Fitting an antibody to an acidic face of a biotin attachment protein

A surface that mixes charged groups with small hydrophobic patches poses an awkward chemical problem: a binder must cover the greasy parts without stranding the charges away from water. This site on a biotin attachment protein is such a surface, with glutamates and aspartates scattered among valines, threonines and an isoleucine.

The target sequence was: MSEIKIIMPKLGLTMTKGTITEWKKQEGKSVKKDEAIAVIESEKIVTDIVAPKDGILKKILHNVGDEVPIGETIAIIESEE

The starting antibody Fv was: VH: QVQLQESGPGLVKPSETLSLTCTVSGFSVTSYSRHWVRQAPGKGLEWLGVIFSGGSTYYNTPFTSRLTISVDTSKNQFSLKLSSVTAADTAVYYCARVKGLGADHWGQGTLVTVSS VL: EIVLTQSPDFQSVTPKEKVTITCRASQSVKKYLHWYQQKPDQSPKLLIKHATELQSGIPSRFSGSGSGTDFTLTINSLEAEDAATYYCQQVLLKPRTFGQGTKLEIK

The predicted pose of the binder on its target:
Amino acid sequence: MSEIKIIMPKLGLTMTKGTITEWKKQEGKSVKKDEAIAVIESEKIVTDIVAPKDGILKKILHNVGDEVPIGETIAIIESEE
Amino acid sequence: QVQLQESGPGLVKPSETLSLTCTVSGFSVTSYSRHWVRQAPGKGLEWLGVIFSGGSTYYNTPFTSRLTISVDTSKNQFSLKLSSVTAADTAVYYCARVKGLGADHWGQGTLVTVSS
Amino acid sequence: EIVLTQSPDFQSVTPKEKVTITCRASQSVKKYLHWYQQKPDQSPKLLIKHATELQSGIPSRFSGSGSGTDFTLTINSLEAEDAATYYCQQVLLKPRTFGQGTKLEIK
């Protein structure tokens, strides 16, 4: 079992932070690779955050509405590999 | 229970500043994004701008030089100031909470008339 | 800026009929499109998020479909209380934009 840190991604050259607009999965629920787990909004554009591997959404570290700097961890997924 | 209510003068003179306050309850004014939308009489909805939890703002293009959205956390309020108004700014002004990109709660709206 | 064009602008409808309202975006908005209902002298009410997600408390006769540039709001069996103006809104890109509205009236 390994932990995967899900970070706030850089979506554009001038982006410094993003806002969590929605969590699509609750803590403790299973996720599939490429499944949307959150929606984020940068200064100008919106995107989904997807699970990089199958696993369990172990921890959510930021609430809906939080502005989060690029690179900061927003969730942890527990994966078998 | 989530509630939003707009308040401010209903009449503003041309060239002056339109100033409105949205008082919120049932959520923190620093949570979610908070938006302003207006509707001229008999017309459609026009998005004005947003303030995010961290204080960042984004304004619709025609308003970038005239619009300010701000927060007063001590009163759980956010506000709109629109400078240099004309009759074209006569509208019902709504404040709204946006969750999951959708405006799920709106104030009742307040009519502001710009007239001499 | 993304322009949303609704069709029709106005429709006179009979209760129990199936009603469809379309919204076309000037460029793809993926699934980031919402629908609002506004009754006379009332604030808008969110019906559908992300093209298809029916909001809590909204009757199941409402549904949304589409992605990309073409979207549809359907009222499967119209009720008299559904007489209102309906707006689509894209939320992919700022500035956020609304369609011009579709007014439904009861015959």
């Amino acid at each position: 079992m390994s932990e995967i840190k899900i970070i706030m991604p850089k979506l554009g050259l001038t982006m410094t932070k993003g806002t969590i607009t929605e969590w699509k999965k609750q803590e403790g629920k299973s996720v599939k690779k490429d499944e949307a787990i959150a929606v984020i909004e940068s200064e100008k554009i919106v995107t989904d955050i997807v699970a990089p591997k199958d696993g369990i959404l172990k921890k959510i570290l930021h609430n809906v509405g939080d502005e989060v700097p690029i690179g900061e961890t927003i969730a942890i997924i527990e994966s078998e590999e | 229970q989530v509630q939003l209510q707009e308040s401010g003068p209903g009449l503003v003179k041309p060239s002056e500043t339109l100033s409105l306050t949205c008082t919120v309850s049932g959520f923190s004014v620093t949570s979610y994004s908070r938006h302003w939308v207006r509707q001229a009489p008999g017309k459609g909805l026009e998005w004005l701008g947003v303030i995010f939890s961290g204080g960042s703002t984004y304004y619709n293009t025609p308003f970038t030089s005239r619009l300010t959205i701000s927060v007063d956390t001590s009163k759980n309020q956010f506000s709109l100031k629109l400078s240099s108004v004309t009759a074209a700014d006569t509208a019902v002004y709504y404040c709204a909470r946006v969750k999951g990109l959708g405006a799920d709660h709106w104030g009742q709206g307040t009519l502001v008339t710009v007239s001499s | 800026e993304i322009v949303l064009t609704q069709s029709p602008d106005f429709q006179s409808v009979t209760p129990k009929e199936k009603v469809t309202i379309t919204c076309r975006a000037s460029q793809s908005v993926k699934k980031y499109l919402h629908w609002y209902q506004q009754k006379p002298d009332q604030s808008p009410k969110l019906l559908i998020k992300h093209a298809t997600e029916l909001q809590s408390g909204i009757p199941s006769r409402f549904s949304g479909s589409g992605s990309g540039t073409d979207f549809t709001l359907t009222i499967n069996s119209l009720e008299a209380e559904d007489a209102a103006t309906y707006y689509c809104q894209q939320v992919l890109l700022k500035p956020r934009t609304f369609g011009q509205g579709t007014k439904l009236e009861i015959k």

Every structure and effect reported here came from computer prediction, not measurement. Numbering is sequential along each chain, with antibody residues marked heavy or light. Each mutant was built on the template, meaning the best design up to that point.

The first mutant combined heavy G100K with light L92F and L93M. Heavy G100, in CDR-H3, made a backbone hydrogen bond with target T21. In CDR-L3, light L92 paired backbones with target V46, and light L93 rested on target I45. The mutant was predicted to perform better than the starting design and became the template. The new lysine traded the T21 bond for contact with target E22, while both light positions kept their partners. A positive charge beside a glutamate may have helped, though no substitution was tested alone.

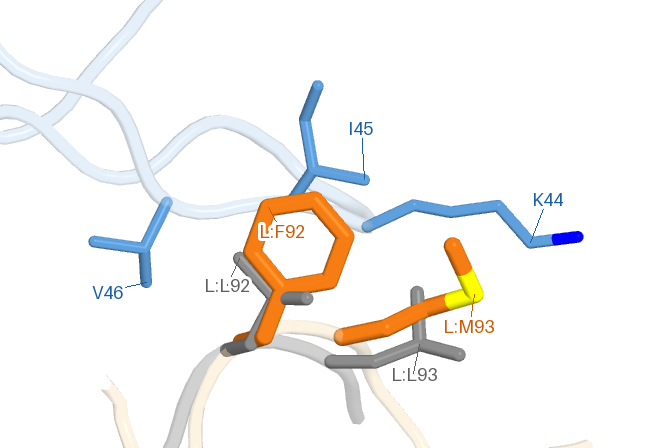
Light L92F and L93M are shown with old side chains in gray, new ones in orange, and target K44, I45 and V46 in blue. Dashes in these pictures mark polar contacts in a single prediction; the discussion ignores those that don't recur across predictions.

Next came heavy Y58R with light K94Y. Heavy Y58, in CDR-H2, lay against target E43, while light K94 formed a salt bridge with target E41 and hydrogen bonds to the backbone of target S42, E43 and K44. The predicted grip loosened sharply, and the template stayed. No reliable pose emerged, but tyrosine could not have replaced the lysine's charge.

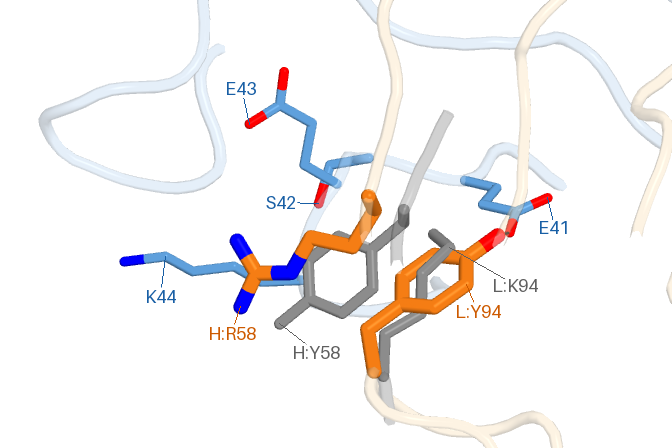
Light K94Y and heavy Y58R are shown with target E41 through K44.

Heavy F52K and G54K put two lysines into CDR-H2, where the phenylalanine had leaned on target E41 and the glycine backbone had bonded to target E67. The complex was predicted to form more readily, and both were kept. Heavy K52 made a salt bridge with E41 and heavy K54 lay against E67, suggesting that positive charge suited this acidic patch.

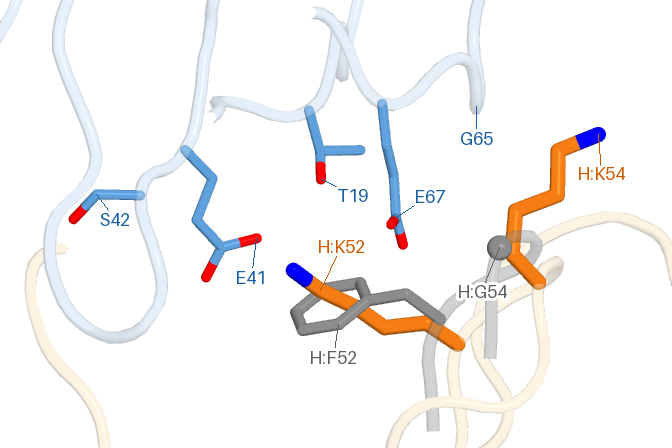
Heavy F52K and G54K are shown near target T19, E41 and E67.

Heavy K99Q and G102A changed two CDR-H3 residues with no lasting target contact. The computed verdict was beneficial, and the pair joined the template. Neither new residue settled against the target, but heavy K54 gained contact with target G65 and a salt bridge with target D66. The effect was presumably indirect, perhaps through loop shape.

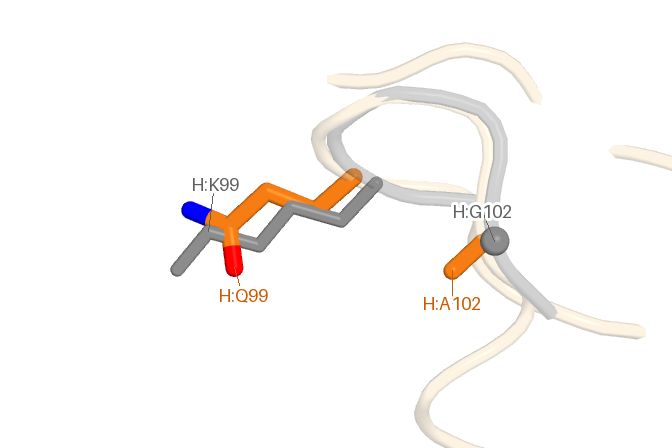
Heavy K99Q and G102A are shown, with no target residue close enough to draw.

Heavy S53I replaced a CDR-H2 serine that hydrogen-bonded to the backbone of target G65. It made the predicted interaction stronger and was carried forward. The isoleucine gave up that bond and nestled against target V64 and G65, while heavy K54 shifted from target E67 toward D66. Covering the valine was probably worth more than the polar contact.

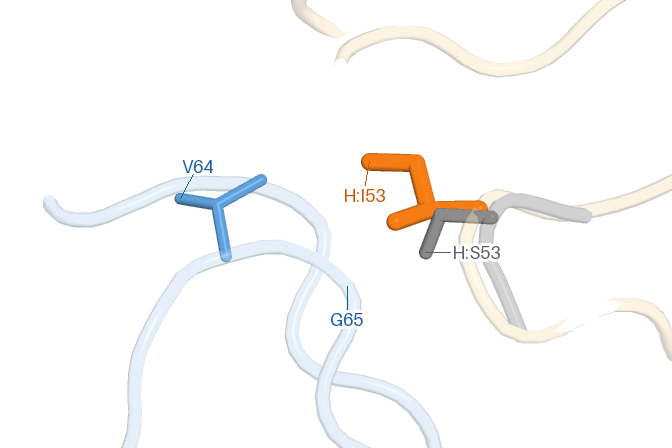
Heavy S53I is shown with target V64 and G65.

Another mutant joined heavy K52R and K54Y to light Y32M. Heavy K52 by now only grazed target E41 and its neighbors, heavy K54 paired with target D66, and light Y32, in CDR-L1, touched target V46 and hydrogen-bonded to D48. It performed far worse than the template in the prediction and was dropped. Its placement was uncertain, though losing both a salt bridge and a hydrogen bond was a plausible cause.

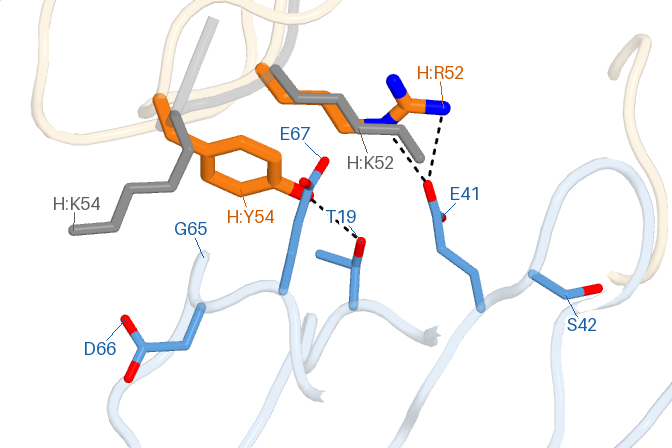
Heavy K54Y and K52R are shown near target E41, G65, D66 and E67.

Heavy K54D and light M93E replaced the partners of target D66 and I45, respectively. The modelled grip loosened greatly, and neither was kept. The glutamate still touched I45, but the aspartate sat near target E67, which lost its hydrogen bond from heavy S56. Repulsion in place of a salt bridge likely contributed.

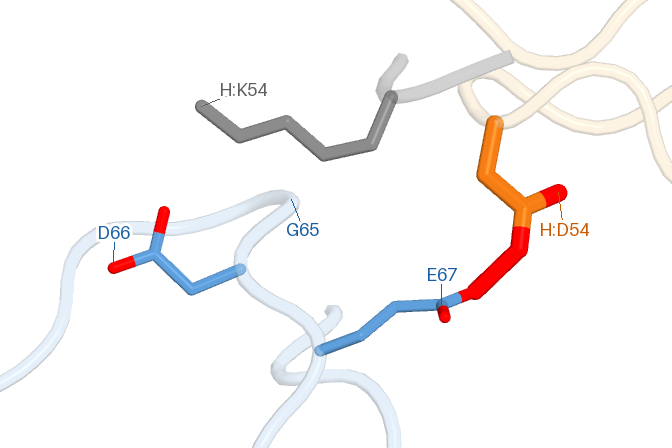
Heavy K54D is shown with target G65, D66 and E67.

Heavy S56E and L101F were then tried with light K30N. Heavy S56 bonded to target E67, heavy L101 sat against target T21 and V46, and light K30 brushed target T47. The complex was expected to form much less readily, so the template stood. With no dependable structure, charge repulsion at E67 and crowding by the phenyl ring remained guesses.

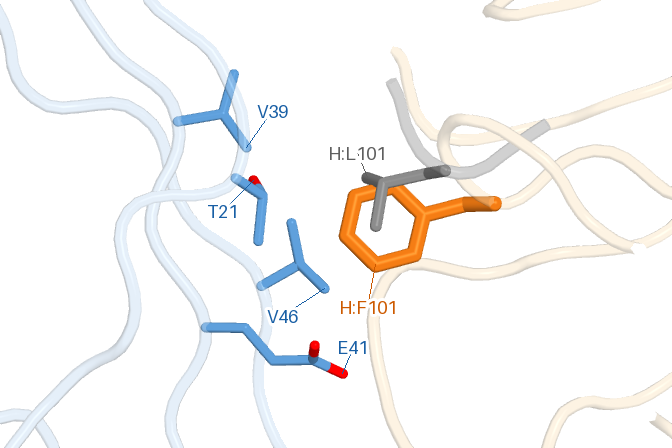
Heavy L101F is shown with target T21, V39, E41 and V46.

The next mutant carried heavy Y58R, heavy K100H and light H50Q. The tyrosine lay along target E43 and K44, the lysine touched target E22, and the CDR-L2 histidine had no steady partner. The computed verdict was detrimental, and it was set aside. Heavy R58 bonded to the E43 backbone, heavy H100 stayed on E22, and light Q50 skimmed target E22 and K24. Light K94 lost its own bond to E43, so the arginine may have competed with it.

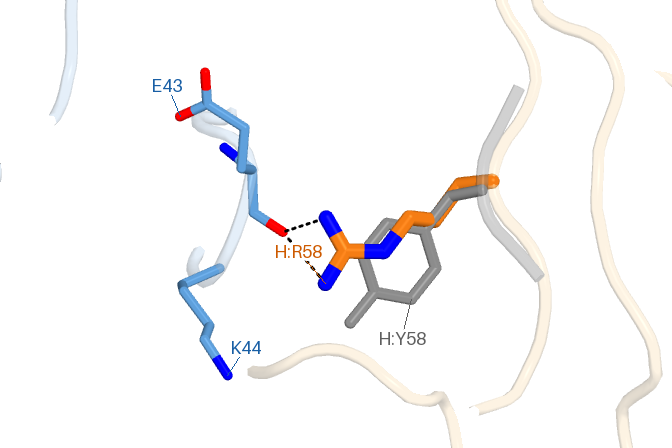
Heavy Y58R is shown with target E43 and K44.

Heavy S56D, heavy Y58Q and light Y32N altered the serine bonded to target E67 and the tyrosines covering target E43, K44 and V46. Together they made the predicted interaction far weaker and were discarded. The aspartate put a negative charge beside E67, and both amides scarcely reached the target. Repulsion and lost aromatic packing probably added up.

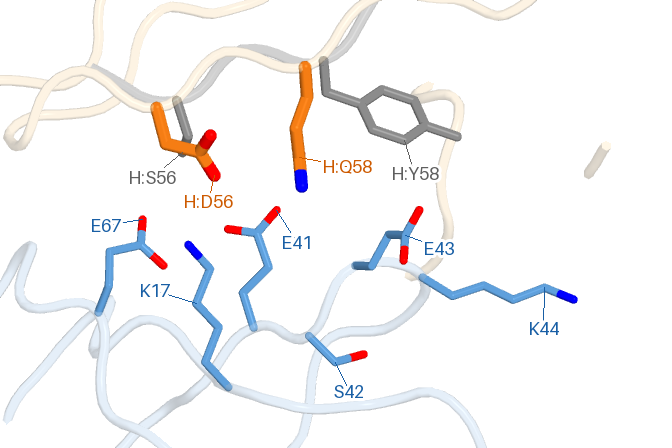
Heavy Y58Q and S56D are shown near target E43, K44 and E67.

Heavy K54N, heavy L101F and light K94V replaced the lysines paired with target D66 and E41 and the leucine on target T21 and V46. The mutant was predicted to perform far worse than the template and was not adopted. It could not be placed with confidence, but removing two salt bridges offered a likely explanation.

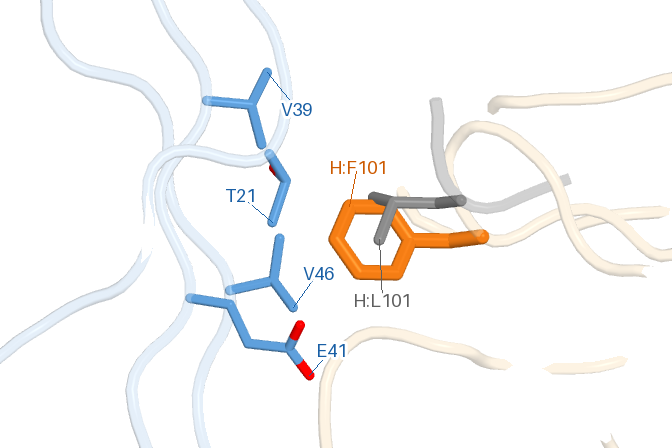
Heavy L101F is shown among target T21, V39, E41 and V46.

Heavy L101F was also paired with light F92E. The leucine touched target T21 and V46, while light F92 rested on target I45 and paired backbones with V46. The computed grip loosened drastically, leaving the template unchanged. No trustworthy pose resulted. The ring may have been too bulky at heavy 101, or the glutamate poorly suited to hydrophobic I45.

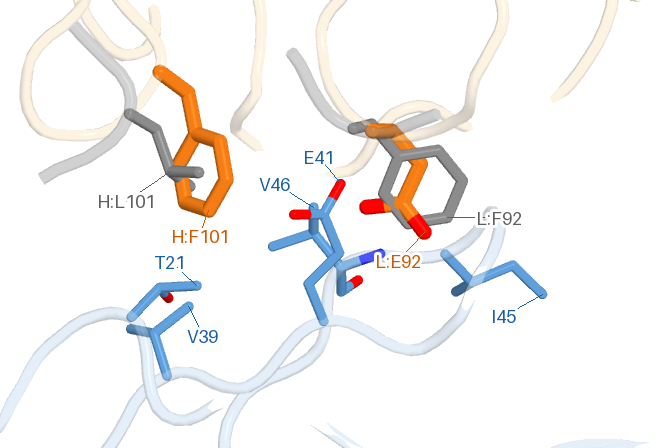
Heavy L101F and light F92E are shown near target T21, I45 and V46.

Heavy Y58R returned alongside light Y32M and H50N. The heavy tyrosine contacted target E43 and K44, the light tyrosine held target V46 and D48, and the histidine lacked a stable contact. The complex was predicted to form less readily, and the template remained. Light M32 still touched V46 but lacked the D48 bond, and light N50 found no partner. Heavy R58 again bonded to the E43 backbone as light K94 let go of it, consistent with competition.

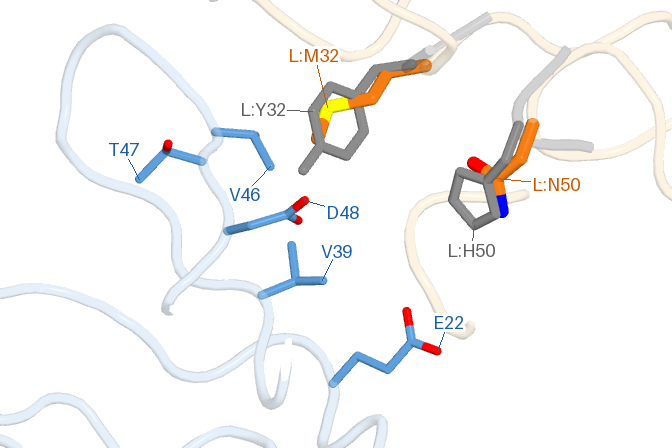
Light Y32M and H50N are shown near target E22, V46 and D48.

Heavy K52H, K54R and S56T reworked CDR-H2, where the old residues respectively grazed target E41, paired with D66 and bonded to E67. The predicted verdict was detrimental, and none was retained. The histidine remained marginal and the threonine kept the E67 bond, while the arginine touched target G65 without the D66 salt bridge. Positive charge alone was apparently insufficient without suitable geometry.

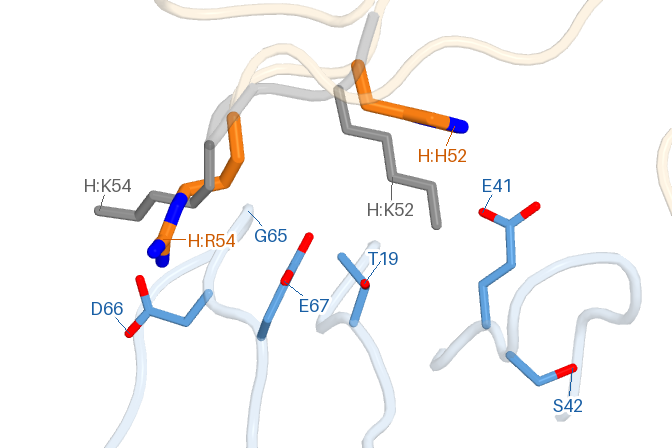
Heavy K54R and K52H are shown near target E41, G65 and D66.

Heavy K54N, heavy K100D and light K94Q replaced the lysines facing target D66, E22 and E41. They made the modelled interaction much weaker, and the template was kept. Heavy N54 hardly reached the target, heavy D100 sat against like-charged E22, and light Q94 kept the backbone bond to target K44 but not the E41 salt bridge. Lost charge complementarity was the likeliest reason.

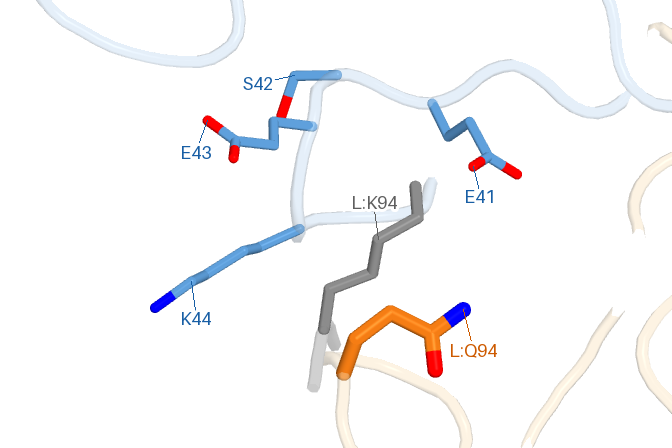
Light K94Q is shown with target E41 through K44.

The best design overall was the template that emerged with heavy S53I, and it was predicted to bind far better than the start. It carried heavy F52K, S53I, G54K, K99Q, G100K and G102A, plus light L92F and L93M.

Its sequence was: VH: QVQLQESGPGLVKPSETLSLTCTVSGFSVTSYSRHWVRQAPGKGLEWLGVIKIKGSTYYNTPFTSRLTISVDTSKNQFSLKLSSVTAADTAVYYCARVQKLAADHWGQGTLVTVSS VL: EIVLTQSPDFQSVTPKEKVTITCRASQSVKKYLHWYQQKPDQSPKLLIKHATELQSGIPSRFSGSGSGTDFTLTINSLEAEDAATYYCQQVFMKPRTFGQGTKLEIK

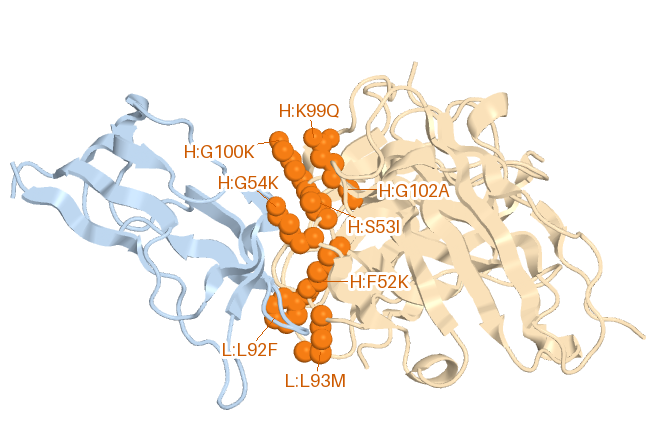
The final complex is shown with the target in pale blue, the antibody in pale orange, and side chains that differ from the start as orange spheres.

For this target, the predictions favored lysines facing the acidic residues: heavy 54 at target D66, heavy 100 at E22, and light 94 at E41 and the adjoining loop backbone. They also favored hydrophobic cover, with heavy I53 on target V64, heavy L101 on T21 and V46, and light F92 and M93 on I45. Tyrosines at heavy 58 and light 32 and a small hydroxyl side chain at heavy 56 completed the interface.

The predictions disfavored mutants that set acidic side chains beside target E22, E67 or I45, removed those lysines or tyrosines, or put phenylalanine at heavy 101. Only heavy S53I was tested alone, so the case for hydrophobic cover at target V64 was the most direct, and the other preferences were inferred from combinations.